# Nanobody Variants Against the Helical Face of an Hpt Domain

The target was an Hpt domain-containing protein from Bauldia, and the site on it poses a mixed problem. Most of it is helical surface, where a greasy strip of leucine, valine and phenylalanine needs to be covered by nonpolar side chains. Acidic residues flank that strip and favor positive charge or hydrogen bonding. Nearby lies a patch of very small residues, which leaves room for a bulky side chain. A binder has to satisfy all three with a few loops.

Every pose and every binding effect described here was computed; none was measured in a laboratory.

Target sequence: MSLHDAPPATSRRRLDAHRRPPIDMEHLKRQTFGDAELERRVLALFSREALRLVEKLKTTEAIDQRREVAHAIVGSARNVGAFPMADLAAQIEQSHAPVAGRLKALEQSVARTRDFISQYLGEG

Starting nanobody sequence: QVQLQESGGGLVQAGGSLRLTCALSERLSDNYVIGWFRQPPGKEREFVASLLVEDGSTHYTDSVKGRFTISRDNAENTLYLQMNSLKTEDTAVYYCAAGNLLTFLFSGGAPYWGQGTQVTVSS

The predicted pose of the binder on its target:
């Protein structure tokens, strides 16, 4: 590899953004007091609830109901340390406009987070 | 809206026992957790014990394992904390709390809290 094969700064920025973990595990360990069994139960429950809530959000047309579902995602995600998901859900909660693009981003974040949880729990 | 009311606190000698009661205003759905937190003097509120409504499974912080037992009655509207072999470091205000597991475990994040009951363990 020659010296000028190094990735450009822009590529490194994009790569660093893609490395952001779906869940802050230090946060979660503090919330579960270092109890590994409790941690596993929280992760399993959150994986199911995140999917259920984002699917409910997709079929919710009324703005007030949409905000309630998004709010539930924000709260649950912040509690377990899924901060990228919480940020996306918060953008939907605050929106008065159509949210289709943001909803797709949230779905992708939920899928990534669920995959992370599945690998962490050894479900595979 | 769930209302929670603790009772059973008081002054007890080290090595003694005390039973805390938490009365809930309504039944909770299976996706709920109920349990106990405590706030020792000059310290942050900390988790003590929890009980999942779905299957009755329980969790305890390490410092109380083997000494404290969380349980509920058959009506599921009353939660208990049996505290045995009490130590002076167990002195705290004890709070009953309820929420789904995702909100319950986050300190200060559970949507339903009792007012607290003082437990004082003297040497």
């Amino acid at each position: 590899m020659s010296l000028h094969d190094a990735p450009p700064a822009t590529s490194r920025r994009r790569l660093d953004a893609h490395r952001r973990p779906p869940i802050d595990m230090e946060h979660l360990k503090r919330q579960t007091f270092g109890d590994a069994e409790l941690e596993r139960r929280v992760l399993a429950l959150f994986s199911r609830e995140a999917l259920r809530l984002v699917e409910k959000l997709k079929t919710t047309e009324a703005i007030d109901q949409r905000r309630e579902v998004a709010h539930a995602i924000v709260g649950s995600a912040r509690n377990v340390g899924a901060f990228p998901m919480a940020d996306l859900a918060a953008q939907i909660e605050q929106s008065h406009a159509p949210v289709a693009g943001r909803l797709k981003a949230l779905e992708q974040s939920v899928a990534r987070t669920r995959d992370f949880i599945s690998q962490y729990l050894g479900e595979g | 809206q769930v209302q929670l009311q603790e009772s059973g606190g008081g002054l007890v000698q080290a090595g003694g026992s005390l039973r805390l009661t938490c009365a809930l205003s309504e039944r909770l759905s299976d996706n709920y957790v109920i349990g106990w937190f405590r706030q020792p003097p000059g310290k942050e509120r900390e988790f003590v014990a929890s009980l999942l409504v779905e299957d009755g499974s329980t969790h305890y912080t390490d410092s109380v394992k083997g000494r404290f037992t969380i349980s509920r009655d058959n009506a599921e509207n009353t939660l208990y904390l049996q505290m045995n072999s009490l130590k002076t470091e167990d002195t705290a205000v004890y709070y009953c709390a309820a929420g789904n597991l995702l909100t319950f475990l986050f300190s200060g994040g559970a949507p339903y809290w009792g007012q607290g009951t003082q437990v004082t363990v003297s040497s």

Residues are numbered sequentially along each chain, not by an antibody scheme. The starting nanobody was the first template. Its predicted placement on the target was too uncertain to assign contacts to any of its residues.

## S29F + N100H

This variant put a large aromatic ring in CDR1 in place of the small, polar Ser29, and exchanged Asn100 in CDR3 for histidine. Neither original residue had a dependable contact. The variant was about as good a predicted binder as the template, which was kept. The new pose was also uncertain, so the contacts give no reason for the result.

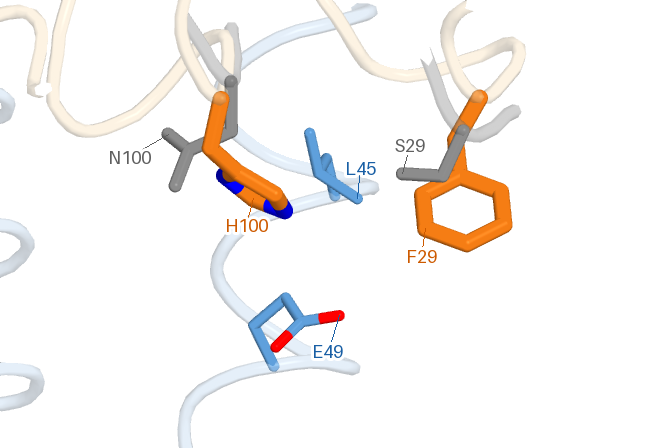
Close-up of S29F + N100H with the target's Leu45 and Glu49; old side chains are gray, new ones orange and the target's residues blue. Throughout, dashed lines are the polar contacts of just the one model drawn; the text counts only contacts that most of the models share.

## H59F + L105W

His59 in CDR2 became phenylalanine, losing its polar ring nitrogens, while Leu105 in CDR3 became the much larger tryptophan. What either had touched was unclear. As a predicted binder the double variant matched the template, and neither mutation was carried forward. Without a reliable pose, two small effects that cancel cannot be told from no effect at all.

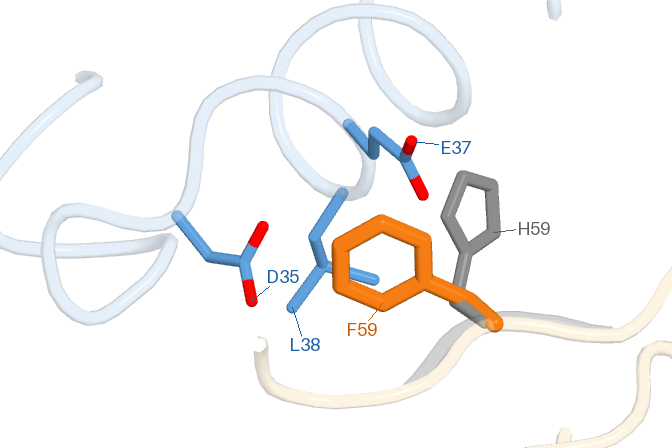
Close-up of H59F with the target's Asp35, Glu37 and Leu38, the old binder laid onto the new pose.

## F106A

Phe106, in CDR3, was cut back to alanine, removing the whole aromatic ring. No contact could be credited to that ring beforehand. The variant was neither a better nor a poorer predicted binder, and the template stood. The ring may have contributed little in this template, though the unsettled pose leaves that open.

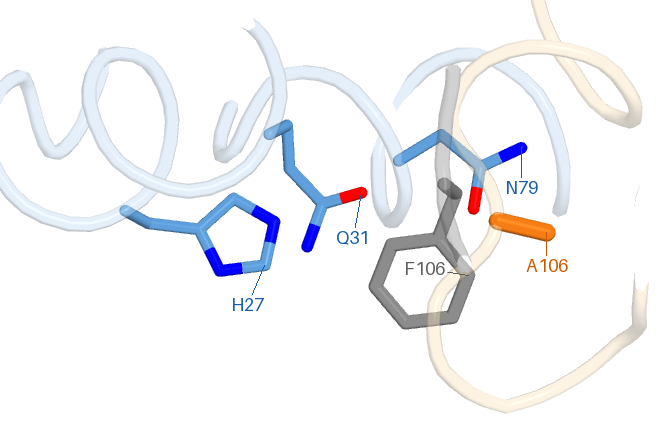
Close-up of F106A with the target's His27, Gln31 and Asn79.

## L105P

Proline replaced Leu105, trading a flexible greasy side chain for a rigid ring that restrains the CDR3 backbone. The leucine's partners on the target were not known. The outcome was an equivalent predicted binder, so Leu105 stayed. The model still gave no trustworthy contacts, and the result remains unexplained.

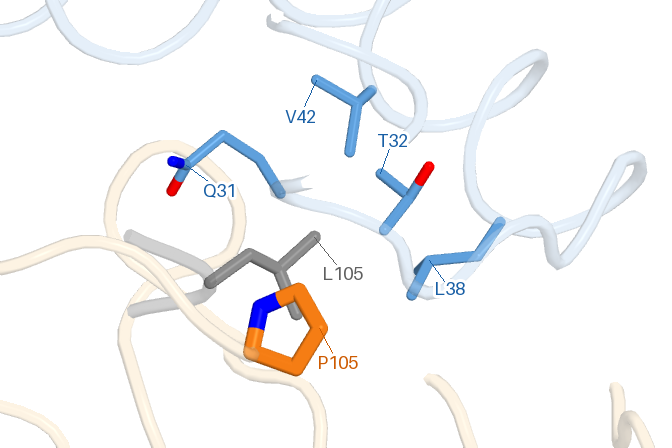
Close-up of L105P with the target's Gln31, Thr32, Leu38 and Val42.

## L105I

At the same CDR3 position, isoleucine kept the size and greasiness of leucine but moved the branch closer to the backbone. Leu105 again had no assignable contact. This variant was on a par with the template as a predicted binder and was not adopted. So conservative a change might be expected to matter little, but the contacts could not confirm it.

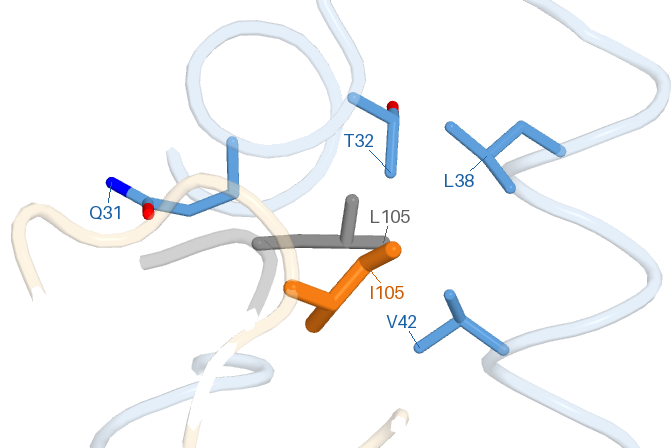
Close-up of L105I with the target's Gln31, Thr32, Leu38 and Val42.

## H59L + F106S

Here CDR2 lost the polar ring of His59 to a greasy leucine, and CDR3 lost the aromatic ring of Phe106 to a small, polar serine. Neither ring had a contact that could be relied on. The double variant was a poorer predicted binder, and the template was retained. The pair alone cannot show which mutation was responsible, and the pose offered no clue.

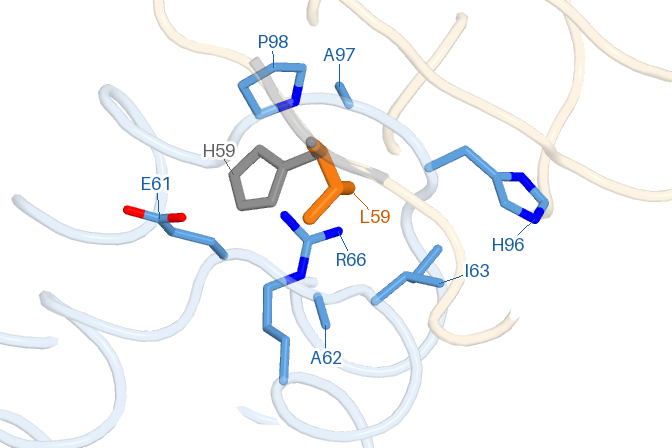
Close-up of H59L with the target's Glu61, Ala62, Ile63, Arg66, His96, Ala97 and Pro98, the old binder laid onto the new pose.

## T103N

Thr103 in CDR3 became asparagine, one modest polar side chain for another. The threonine's surroundings at the interface were unresolved. The variant ranked level with the template as a predicted binder, and Thr103 was kept. The two side chains are similar in size and polarity, which may be why little changed.

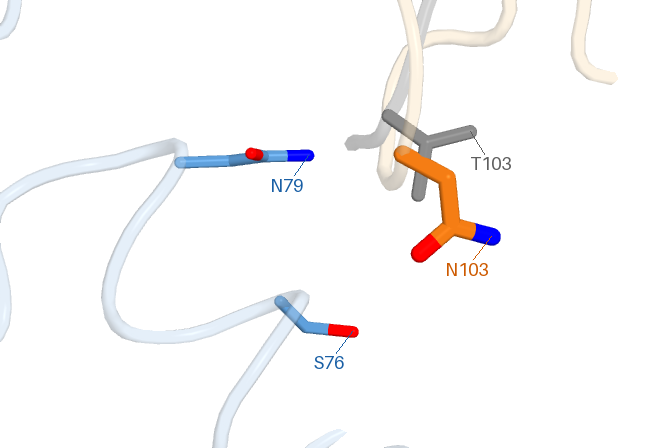
Close-up of T103N with the target's Ser76 and Asn79.

## L105V

Valine shortened the side chain at position 105 while keeping it nonpolar. As before, Leu105 had no contact that could be named. The predicted binder was no better and no worse, and the template did not change. The loss of a little greasy surface went unnoticed here, for reasons the uncertain pose does not reveal.

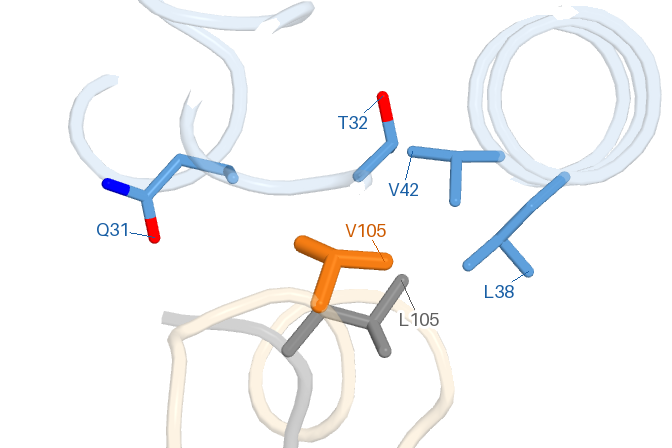
Close-up of L105V with the target's Gln31, Thr32, Leu38 and Val42.

## L101F

Leu101, in CDR3, was replaced by phenylalanine, which is also nonpolar but bulkier and flat. The leucine's contacts were undetermined. This was a poorer predicted binder than the template, so Leu101 remained. The larger ring may not have fitted where leucine did, but no dependable pose was available to test that idea.

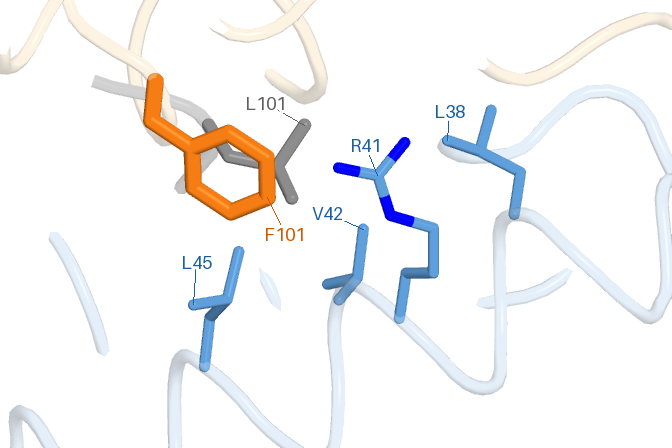
Close-up of L101F with the target's Leu38, Arg41, Val42 and Leu45.

## H59M

Methionine took the place of His59 in CDR2, exchanging a polar aromatic ring for a long, flexible, mostly greasy chain. What the histidine touched was still unknown. The template remained the better predicted binder and was kept. Losing the histidine's polarity is one possible cause, though the contacts could not show it.

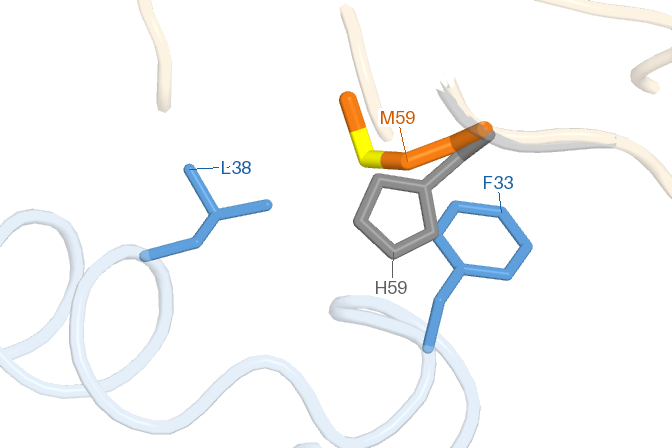
Close-up of H59M with the target's Phe33 and Leu38, the old binder laid onto the new pose.

## H59L

This variant made the leucine mutation at position 59 alone, leaving Phe106 intact. His59 had no established partner. On its own, H59L gave a poorer predicted binder, and it was not carried forward. It could therefore account for the earlier decline of H59L + F106S without any harm from the serine. As with methionine, a greasy chain may be a poor substitute for a polar ring.

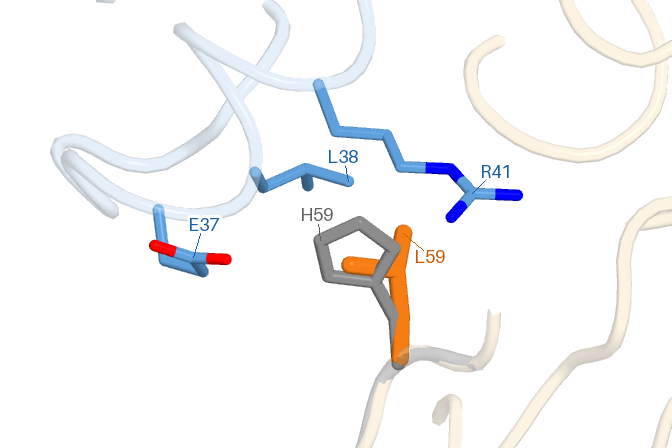
Close-up of H59L with the target's Glu37, Leu38 and Arg41, the old binder laid onto the new pose.

## L101R

Arginine at position 101 replaced a compact greasy side chain in CDR3 with a long, positively charged one. The contacts of Leu101 were still unsettled. The result was a poorer predicted binder, and leucine was retained. A charge is costly to bury against nonpolar surface, which may be the reason, although the pose was too uncertain to place the arginine.

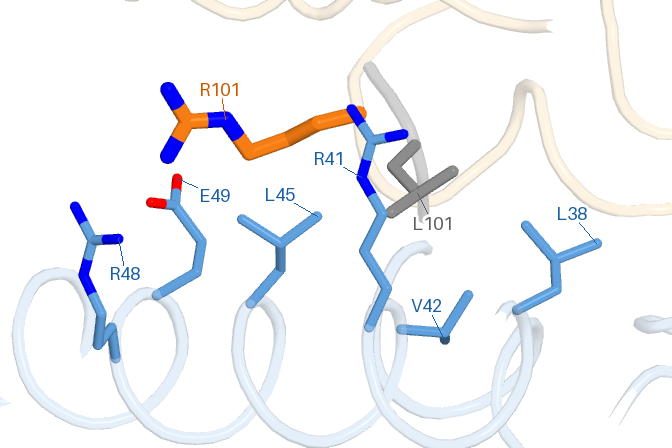
Close-up of L101R with the target's Leu38, Arg41, Val42, Leu45, Arg48 and Glu49.

## L52T + L101R

The same arginine was combined with L52T, which made a CDR2 side chain smaller and more polar. No contact had been established for either leucine. The pair was a poorer predicted binder than the template, which stayed in place. L101R had already lowered the ranking alone, so the effect of L52T cannot be isolated.

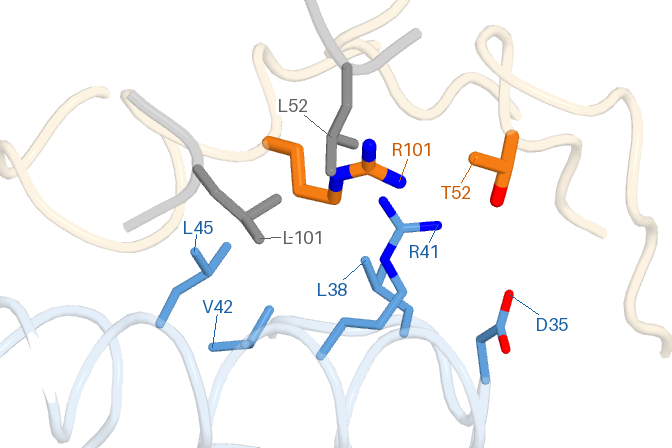
Close-up of L52T + L101R with the target's Asp35, Leu38, Arg41, Val42 and Leu45.

## T103Y

Tyrosine brought a large aromatic ring with a hydroxyl group to position 103, where Thr103 had no contact that could be trusted. The variant was a better predicted binder and became the new template. Tyr103 now lay against the target's Ala72, Gly75 and Ser76. These small residues probably leave room for a broad ring, which neither threonine nor asparagine could supply.

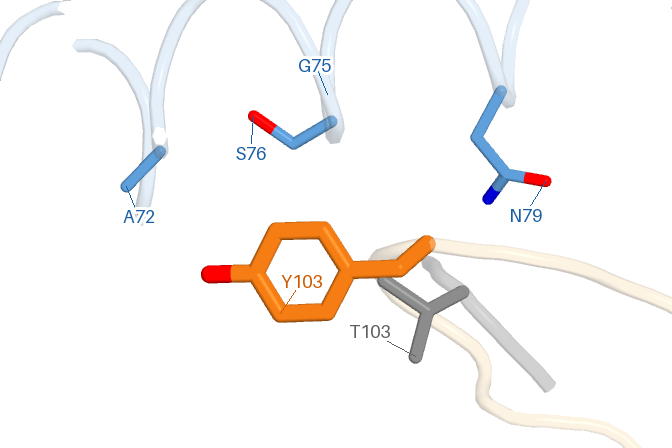
Close-up of T103Y with the target's Ala72, Gly75, Ser76 and Asn79.

## F104N

Next to Tyr103 in CDR3, Phe104 made only slight contact with the target's Asn79. Asparagine replaced its greasy ring with a small polar side chain. This too was a better predicted binder, and F104N joined the template. Asn104 touched Asn79 just as lightly, while the binder's Asn31 in CDR1 gained packing against Leu45. Those contacts explain the gain only in part; a polar side chain may simply suit a position that buries so little.

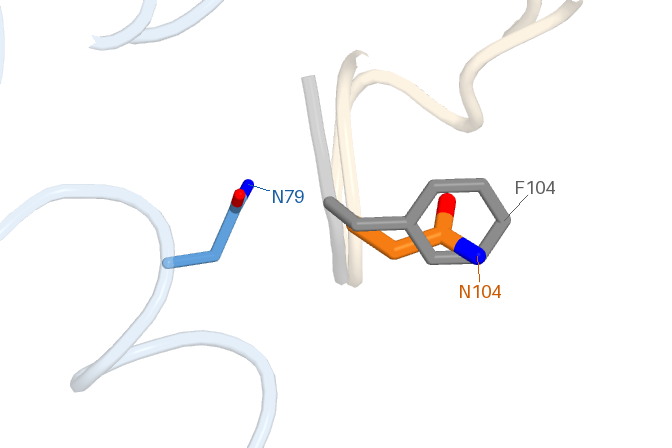
Close-up of F104N with the target's Asn79.

## S57R + F106W

In CDR2, Ser57 just grazed the target's Glu37; in CDR3, Phe106 packed against Phe33. Arginine and tryptophan replaced them. Together they made a better predicted binder, and both entered the template. Arg57 formed a salt bridge with Asp35 and packed on Glu37, a natural match of positive charge to an acidic patch. Trp106 kept the packing on Phe33 and added a side-chain hydrogen bond to the backbone of Gln31. Elsewhere, Leu101 gained packing on Leu38 and Tyr103 a hydrogen bond to Glu49, while Asn31 lost its packing on Leu45. The two mutations were not separated, so neither can claim the gain.

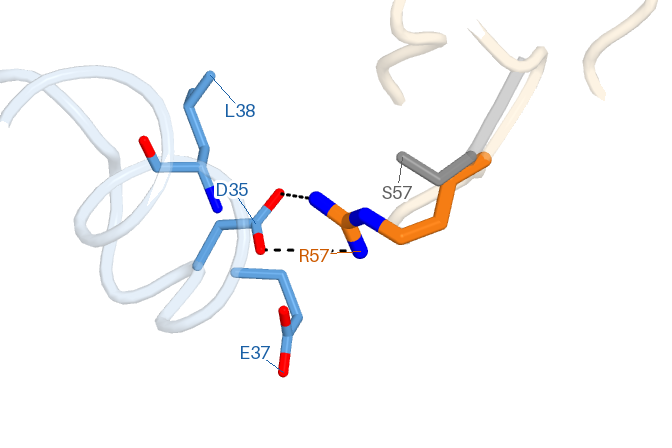
Close-up of S57R with the target's Asp35, Glu37 and Leu38.

## D30S

Asp30, in CDR1, had no lasting contact with the target. Serine removed its negative charge and shortened it. The variant was a predicted binder of about the same quality, and the template was left as it was. Ser30 made no lasting contact either, which fits a position that takes little part in the interface.

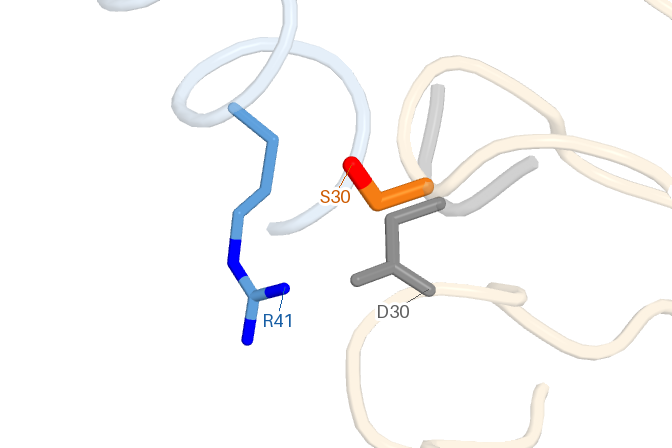
Close-up of D30S with the target's Arg41.

## N104W + L105P

Asn104 touched Asn79 only lightly, but its neighbor Leu105 packed on the target's Gln31 and Val42 and made a backbone hydrogen bond to Asn79. Tryptophan and proline replaced them. The double variant was a far poorer predicted binder, and the template was kept. Trp104 made a backbone hydrogen bond to Asn79, but Pro105 only skimmed Gln31. His59 and Leu102 gained contacts with Phe33, Asp35 and Phe46, whereas Phe37 lost its packing on Phe33, Leu101 its backbone hydrogen bond to Asn79, and Tyr103 its hydrogen bond to Glu49. The lost packing and hydrogen bonds probably outweighed the gains, but the two mutations cannot be judged separately.

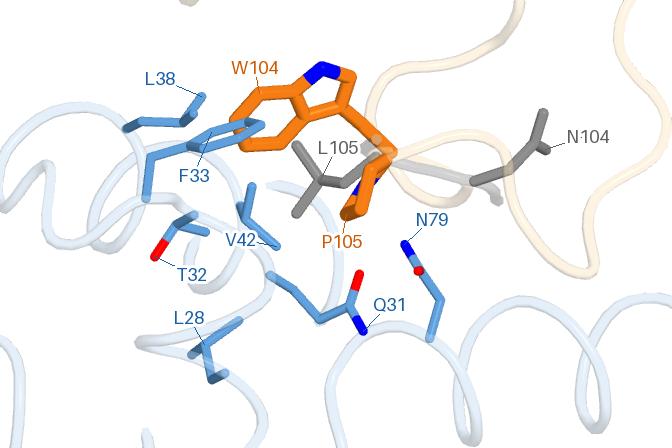
Close-up of N104W + L105P with the target's Leu28, Gln31, Thr32, Phe33, Leu38, Val42 and Asn79.

## The Final Design

The best predicted binder combined T103Y, F104N, S57R and F106W. It ranked far above the starting nanobody, and its predicted pose was confident.

Final nanobody sequence: QVQLQESGGGLVQAGGSLRLTCALSERLSDNYVIGWFRQPPGKEREFVASLLVEDGRTHYTDSVKGRFTISRDNAENTLYLQMNSLKTEDTAVYYCAAGNLLYNLWSGGAPYWGQGTQVTVSS

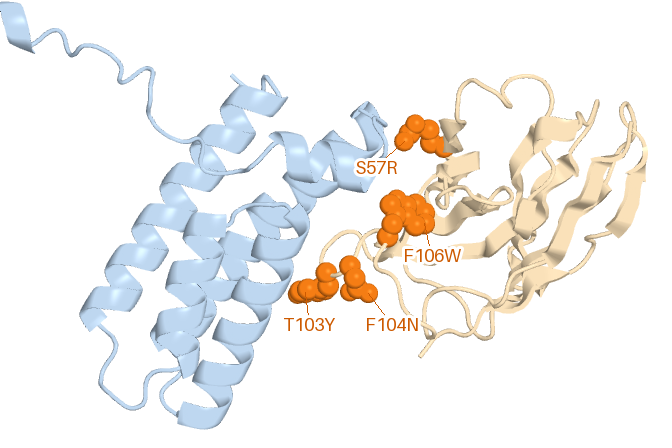
The whole final complex, with the target pale blue, the binder pale orange and the side chains that differ from the start shown as orange spheres.

## What This Target Wants From a Binder

The predictions favor a CDR3 that covers the greasy strip. Leu101 packs on the target's Leu38 and Val42, Leu102 on Leu45 and Glu49, and Leu105 on Gln31 and Val42; all three also make backbone hydrogen bonds to Asn79. Position 101 is best left as leucine, since phenylalanine and arginine both ranked poorer. Position 105 tolerated isoleucine, valine and proline in the starting template, but proline beside Trp104 belonged to the variant that fell furthest.

At position 103, a large aromatic side chain with a hydroxyl group is favored: Tyr103 packs on Ser76 and hydrogen-bonds to Glu49. Position 104 favors a small polar residue over phenylalanine. Position 106 appears to suit tryptophan, which meets Phe33 and Gln31, though it was tested only alongside S57R, and alanine had cost nothing in the starting template.

In CDR2, positive charge at position 57 suits Asp35 and Glu37, with the same doubt about shared credit. Glu54 forms a salt bridge with Arg41, Leu52 packs on Leu38, and His59 packs on Asp35. Leucine and methionine are best avoided at position 59. The framework residues Phe37 and Phe47 add packing on Phe33, while position 30 seems free to vary.